Engineer: The target is complement C1q-like protein 4 from Crassostrea gigas, possibly a single domain: MSKNIPINTISKHKTLVYDRVETNAGKGYDARSGQFTAPESGLYVFHTSTTAQDKSHSTIEVVKNGEVKDMSWADAMEHIDRAVASTMTILSLTKGDIVSVRVGITYGGNLLESDQYTRMSFSGFKLS

The starting design is a 64-residue minibinder: SQAETLLEILRIARRGWAYIDYLEASGESDEAINRAASDLERAIQKKAGPKLKLNFFFPQQSPN

This is the structural model for those sequences.
């Protein structure tokens, strides 16, 4: 059994919610909304890891206050196995700025995958 | 210099997240993954010094 994200449940710009939170030192991440709210102004580094099941794909966007700041594409459409995409994004934030990860406008196939074989995550910290 | 310290922190973060990506793609336990995330936070804090509040966070998608 896996907590996969079936592609037929996705709409463009659907926020990805990372619901398992053990480390959240500044309490900036909200596991209900999927939003990171900057606890302090500063330069932040973010990382995402996204997995598409074989014959699936999705563009993934890192957004700041609704503005796309980075994109990646987890693309296993021509594969017999999964594909992983990850990004590292550096953003200057003002306290209260909201950063989230969302599905872009291109996606298809079956699943974004989180199960016994793989995990998807969103992480970050204040660099300065 | 400050710039050199920030570059080293970025290098630490890149290597740490690459290791975490490997664990996440290898069927490793959530305990091992979260330990690697905690180790990364500690390594960054050590290089950054005790005064910088990192606000480090590491949420994941739950498995089924």
């Amino acid at each position: 059994m896996s907590k996969n994200i079936p592609i037929n449940t996705i709409s463009k710009h659907k926020t990805l919610v990372y619901d398992r939170v053990e480390t959240n030192a500044g309490k900036g991440y909200d596991a209900r909304s999927g939003q990171f709210t900057a606890p302090e102004s500063g330069l932040y580094v973010f990382h995402t890891s996204t997995t598409a099941q074989d014959k699936s794909h999705s563009t993934i966007e890192v957004v700041k206050n609704g503005e796309v700041k980075d994109m990646s594409w987890a693309d296993a459409m021509e594969h017999i196995d999964r594909a992983v995409a990850s990004t590292m994004t550096i953003l200057s934030l003002t306290k209260g700025d909201i950063v989230s990860v969302r599905v872009g406008i291109t996606y298809g196939g079956n699943l974004l995958e989180s199960d016994q074989y793989t995990r998807m995550s969103f992480s970050g910290f204040k660099l300065s | 210099s400050q710039a050199e310290t920030l570059l080293e922190i970025l290098r630490i973060a890149r290597r740490g997240w690459a290791y975490i990506d490997y664990l996440e793609a290898s069927g490793e336990s959530d305990e091992a993954i979260n330990r690697a995330a905690s180790d990364l936070e500690r390594a960054i804090q050590k290089k950054a010094g005790p005064k910088l509040k990192l606000n480090f966070f590491f949420p994941q998608q739950s498995p089924n």

How does it sit?

Analyst: Its first helix lies across the target's strands, with binder W17 against target H47, M88 and F125. Its tail forms a strand that hydrogen-bonds to the target's backbone. All structures and binding effects here are computed estimates, untested by experiment.

Engineer: Binder N55 touches target P39 and hydrogen-bonds to E40. With N to S at position 55, which way does binding move?

Analyst: Sharply downward, by prediction. Serine makes a backbone bond to target K126 but loses both contacts, probably for lack of reach.

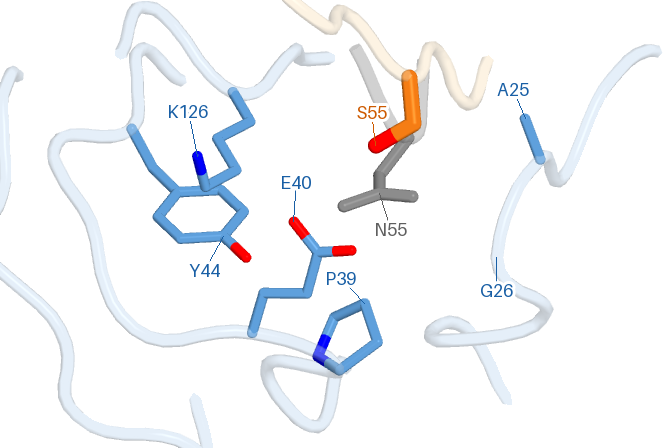
N to S at position 55, with the old side chain gray, the new one orange, and target residues including P39, E40 and K126 blue. Dashes in these pictures mark polar contacts in a single prediction; the discussion ignores those that don't recur across predictions.

Engineer: Binder D30 forms salt bridges with target R20 and R119. True or false: D to E at position 30 favors binding.

Analyst: False; predicted binding weakens. Glutamate keeps only the R20 bridge and approaches target E22, where like charges may repel.

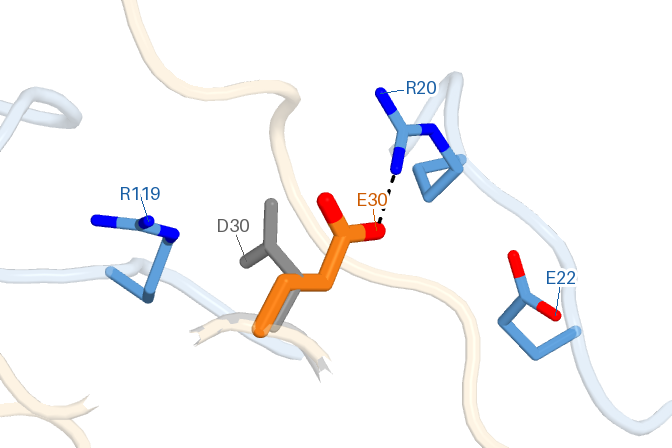
D to E at position 30, near target R20, E22 and R119.

Engineer: Take N to Y at position 55, replacing the asparagine against target P39 and E40. My colleague expects poorer binding. Is that so?

Analyst: No, it is predicted to bind more strongly. Tyrosine keeps the E40 hydrogen bond and covers target G26, P39 and K126, so added packing likely helps. This candidate becomes the parent sequence, the basis for further mutations and comparisons.

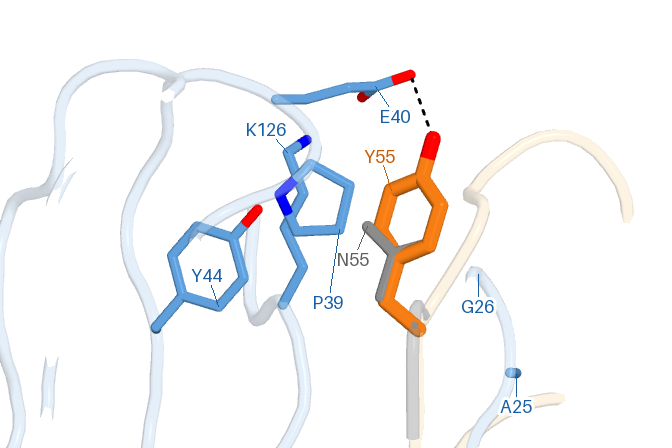
N to Y at position 55, near target G26, P39, E40 and K126.

Engineer: Binder F57 nestles among target Y29, F36, F46 and F122. Does F to H at position 57 make a stronger or weaker binder?

Analyst: A much weaker one, as modeled. Histidine leaves that aromatic pocket, retaining only backbone-mediated bonds, now to target T23. It is probably too polar for the site.

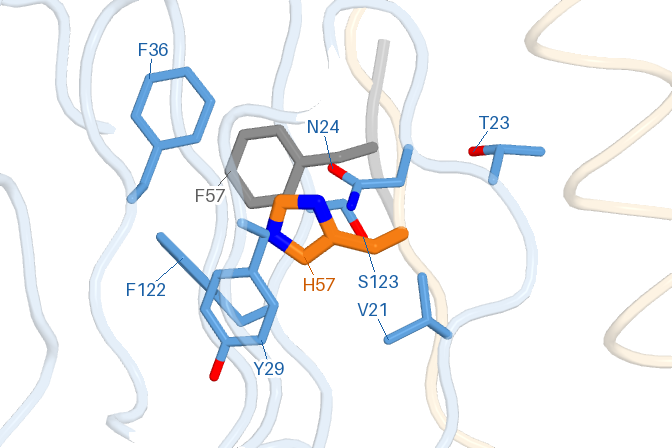
F to H at position 57, near target T23, Y29, F36 and F122.

Engineer: Binder I33 grazes target R119. Does I to F at position 33 lose or gain affinity?

Analyst: It loses much predicted affinity. The ring rests on R119, but binder E24 loses its backbone bond to that residue, suggesting the bulk disturbs its neighbors.

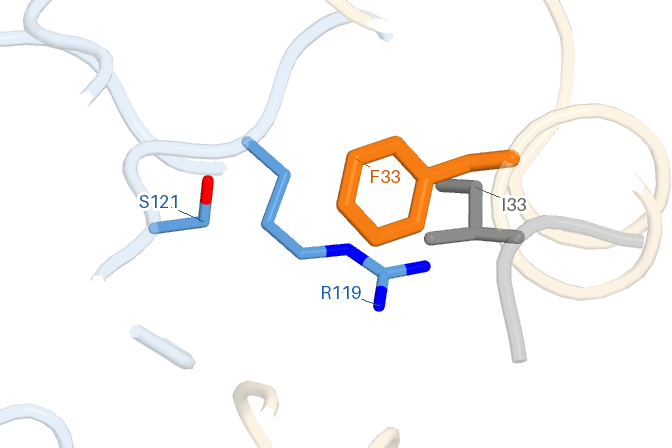
I to F at position 33, near target R119 and S121.

Engineer: Binder I44 contacts target F125, while Q61 touches target M1, Y18 and M120. Where does binding go with I to T at position 44 plus Q to R at position 61?

Analyst: Steeply down, in the prediction. Threonine has no lasting target contact, while arginine keeps M120 and reaches target K3 and I5. Lost hydrophobic packing may matter, but the mutations' effects cannot be separated.

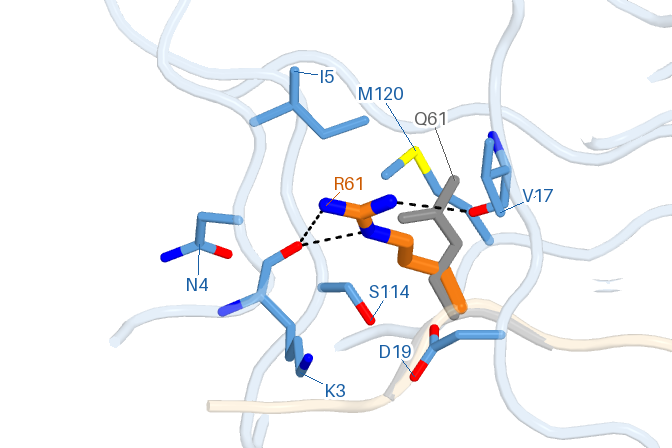
Q to R at position 61, near target K3, I5 and M120.

Engineer: Binder L54 leans on target F125 and shares a backbone bond with K126. True or false: L to F at position 54 favors binding.

Analyst: False; modeled binding drops greatly. The ring abandons F125 for target G26, P39 and E40, apparently displacing binder Y55.

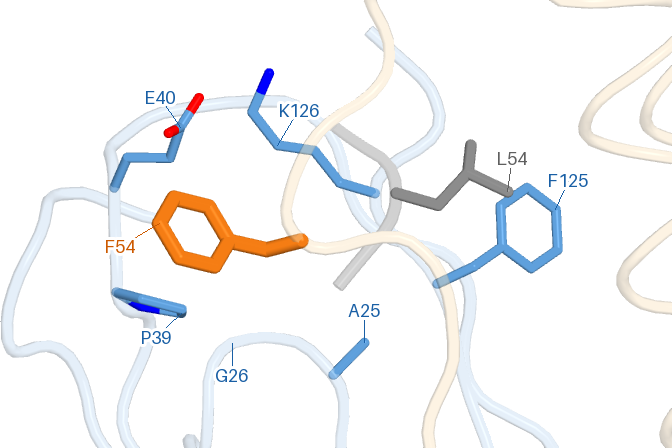
L to F at position 54, near target G26, P39, E40 and F125.

Engineer: Binder K53 brushes target E40 and K126, and Y55 covers the patch around target P39. My colleague expects K to F at position 53 with Y to I at position 55 to bind more poorly. Do you agree?

Analyst: Yes, predicted binding is far poorer. The binder shifts, putting F53 on target A25 and I55 on target F36 and G124. Losing the tyrosine's contacts may contribute, though either mutation could be responsible.

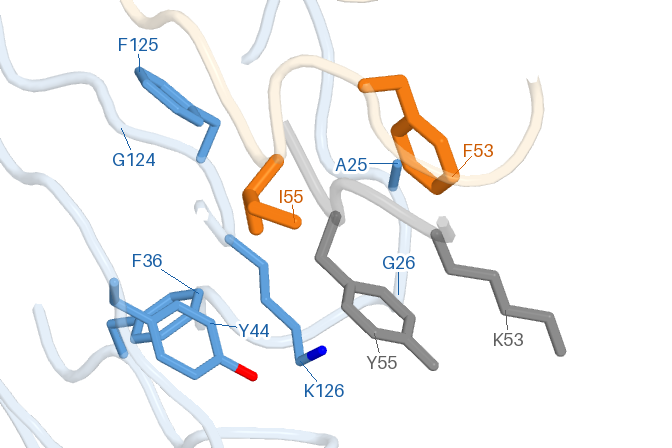
K to F at position 53 and Y to I at position 55, near target A25, F36 and G124.

Engineer: Binder Q61 touches target Y18 and M120 and hydrogen-bonds to the backbone of M1 and V17. Is Q to L at position 61 stronger or weaker?

Analyst: Neither; predicted binding is equivalent. Leucine lies against target I5, Y18 and M120, perhaps offsetting the lost side-chain bonds. The parent sequence keeps glutamine.

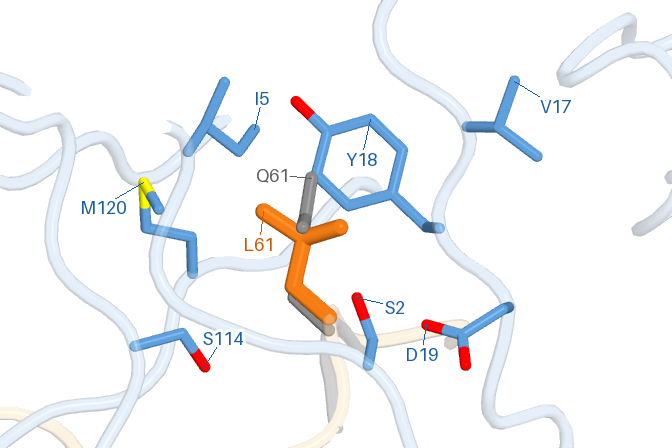
Q to L at position 61, near target I5, Y18 and M120.

Engineer: Does L to Y at position 54, replacing the leucine on target F125, lose or gain affinity?

Analyst: The computed loss is large. Like phenylalanine, tyrosine leaves F125 and takes target G26 and P39 from binder Y55. Its new hydrogen bond to target E40 apparently cannot compensate.

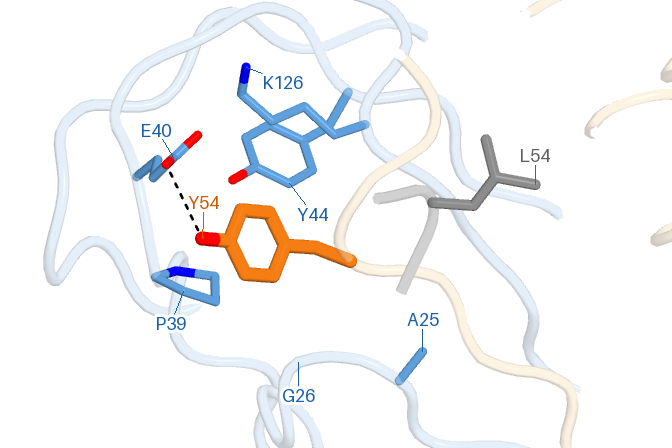
L to Y at position 54, near target G26, P39 and E40, with the parent sequence overlaid on the new pose.

Engineer: Binder F58 lies over target S121 and S123. Which way does F to N at position 58 move binding?

Analyst: Predicted binding deteriorates greatly. Asparagine hydrogen-bonds to S123, but the ring's packing disappears, and binder W17 and F57 lose their bonds to that serine. Covering this surface seems more valuable.

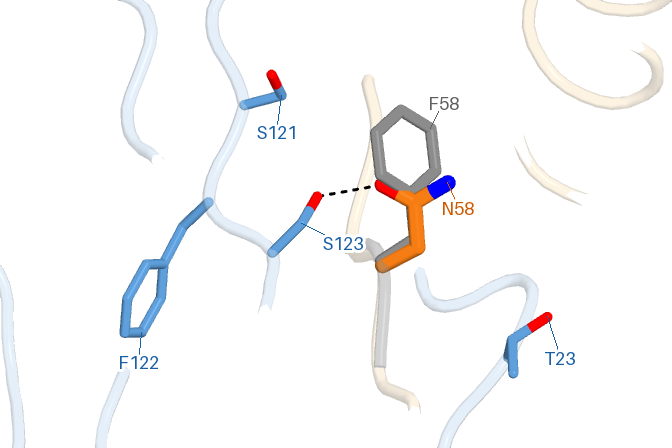
F to N at position 58, near target S121 and S123.

Engineer: True or false: F to Y at position 58, over those same target serines, favors binding.

Analyst: False; modeled binding is about unchanged. Tyrosine still covers S121, consistent with a ring being useful here. Phenylalanine stays.

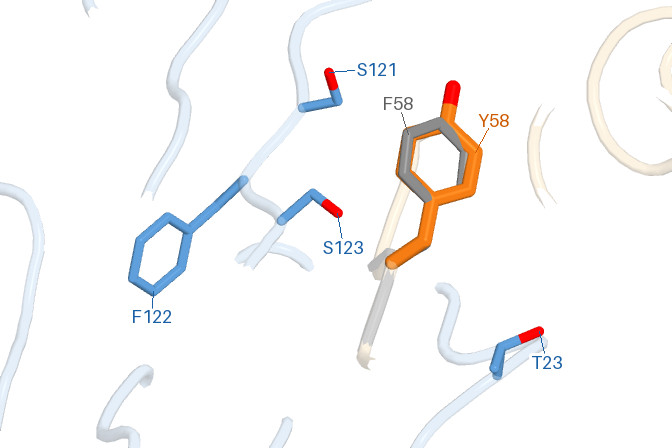
F to Y at position 58, near target S121 and S123.

Engineer: Binder L52 skims target K126, L127 and S128, and F57 occupies the aromatic pocket. Is my colleague right that L to V at position 52 with F to L at position 57 binds more poorly?

Analyst: Yes, far more poorly by prediction. Valine makes no steady contact, and leucine only grazes target F122 and nearby residues. An emptied pocket would echo the histidine candidate, though neither mutation is isolated.

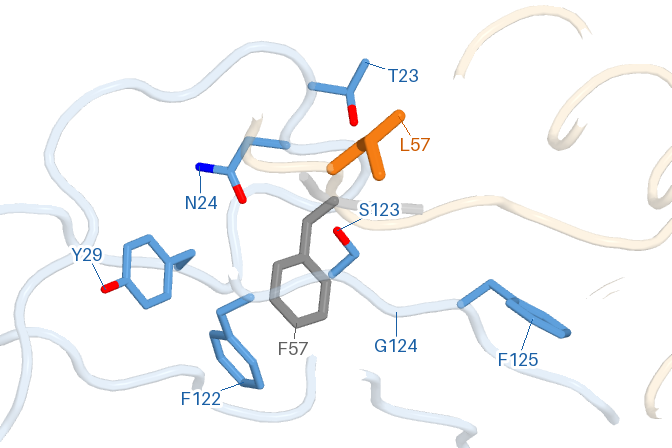
F to L at position 57, near target T23, Y29 and F122.

Engineer: Is L to Q at position 54, again replacing the leucine on target F125, stronger or weaker?

Analyst: Weaker, as predicted by the modeling. Glutamine scarcely meets F125 and loses the backbone bond to target K126. Every replacement here gives up F125 packing, the likely common cost.

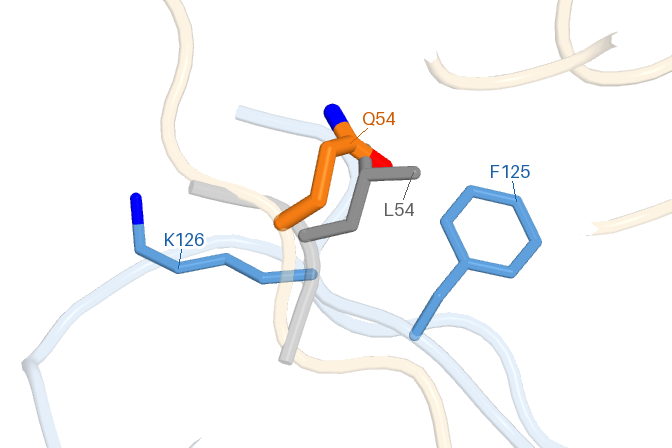
L to Q at position 54, near target F125 and K126.

Engineer: Binder E24 hydrogen-bonds to target S49 and S121, while P59 touches target Y18, Y29 and F122. Does E to Q at position 24 with P to A at position 59 lose or gain affinity?

Analyst: It gains predicted affinity. Glutamine keeps the S121 bond but not the S49 one. Alanine touches target Y18, V21 and Y29, and binder F58 adds a backbone bond to target E22. Removing proline may ease strand pairing, or removing a charge may ease burial; neither mutation can be credited alone. Both enter the parent sequence.

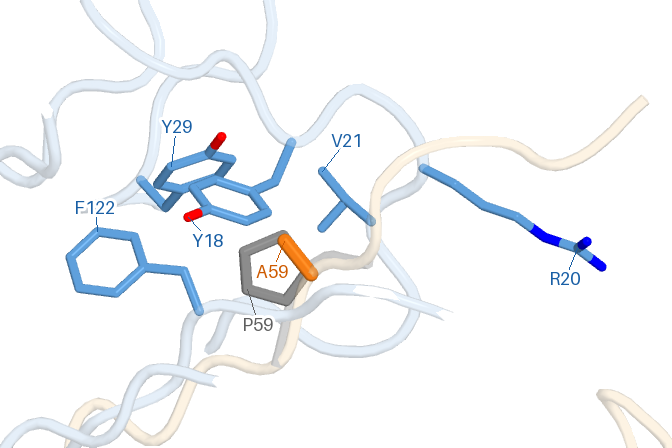
P to A at position 59, near target Y18, V21, Y29 and F122.

Engineer: Binder L6 contacts target L127 and S128. Which way does L to I at position 6 move binding?

Analyst: The prediction shows no real change. Isoleucine loses S128 but keeps L127, probably preserving the useful hydrophobic contact. Leucine stays.

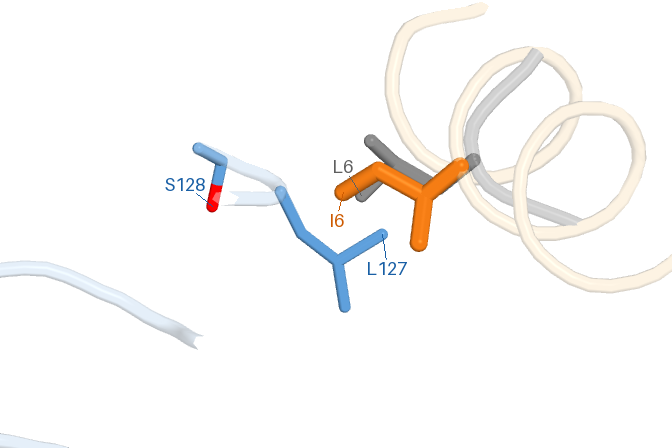
L to I at position 6, near target L127 and S128.

Engineer: Binder A13 touches target F125, and Q60 rests on target R119. True or false: A to P at position 13 with Q to E at position 60 favors binding.

Analyst: False; expected binding declines. Glutamate gains a salt bridge to R119 and proline still touches F125, but binder I9 loses its F125 contact. Proline may distort the helix, though the two effects are entangled.

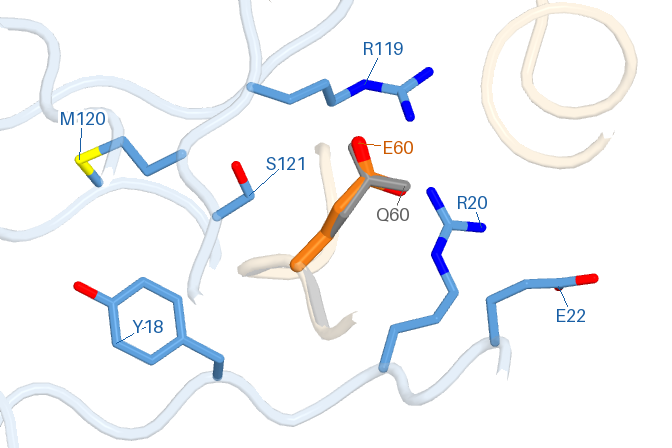
Q to E at position 60, near target R20, E22 and R119.

Engineer: Which design comes out best?

Analyst: The one combining N to Y at position 55, E to Q at position 24 and P to A at position 59. It has a confidently modeled interface and is predicted to bind far better than the start.

Its sequence is: SQAETLLEILRIARRGWAYIDYLQASGESDEAINRAASDLERAIQKKAGPKLKLYFFFAQQSPN

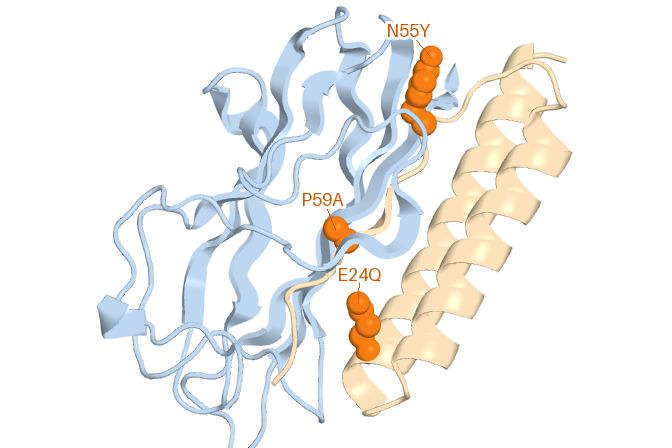
The final complex, with the target pale blue, the binder pale orange and side chains that differ from the start as orange spheres.

Engineer: What does this target want from a binder?

Analyst: The predictions favor a tail that pairs with the target's backbone and places each side chain on its own patch. Binder F57 fills the aromatic pocket, L54 rests on target F125, Y55 covers target P39 while bonding to E40, and F or Y at position 58 covers target S121. They also favor the short acid D30 between target R20 and R119, and Q24 together with A59. Binder W17 and L10 make hydrophobic helix contacts, though neither is varied here. Position 6 tolerates isoleucine, and position 61 leucine.

The predictions argue against rings at positions 33 and 54, polar replacements at 54 and 57, serine at 55, asparagine at 58 and a longer acid at 30. Here, a new hydrogen bond does not appear to repay the loss of well-fitted packing.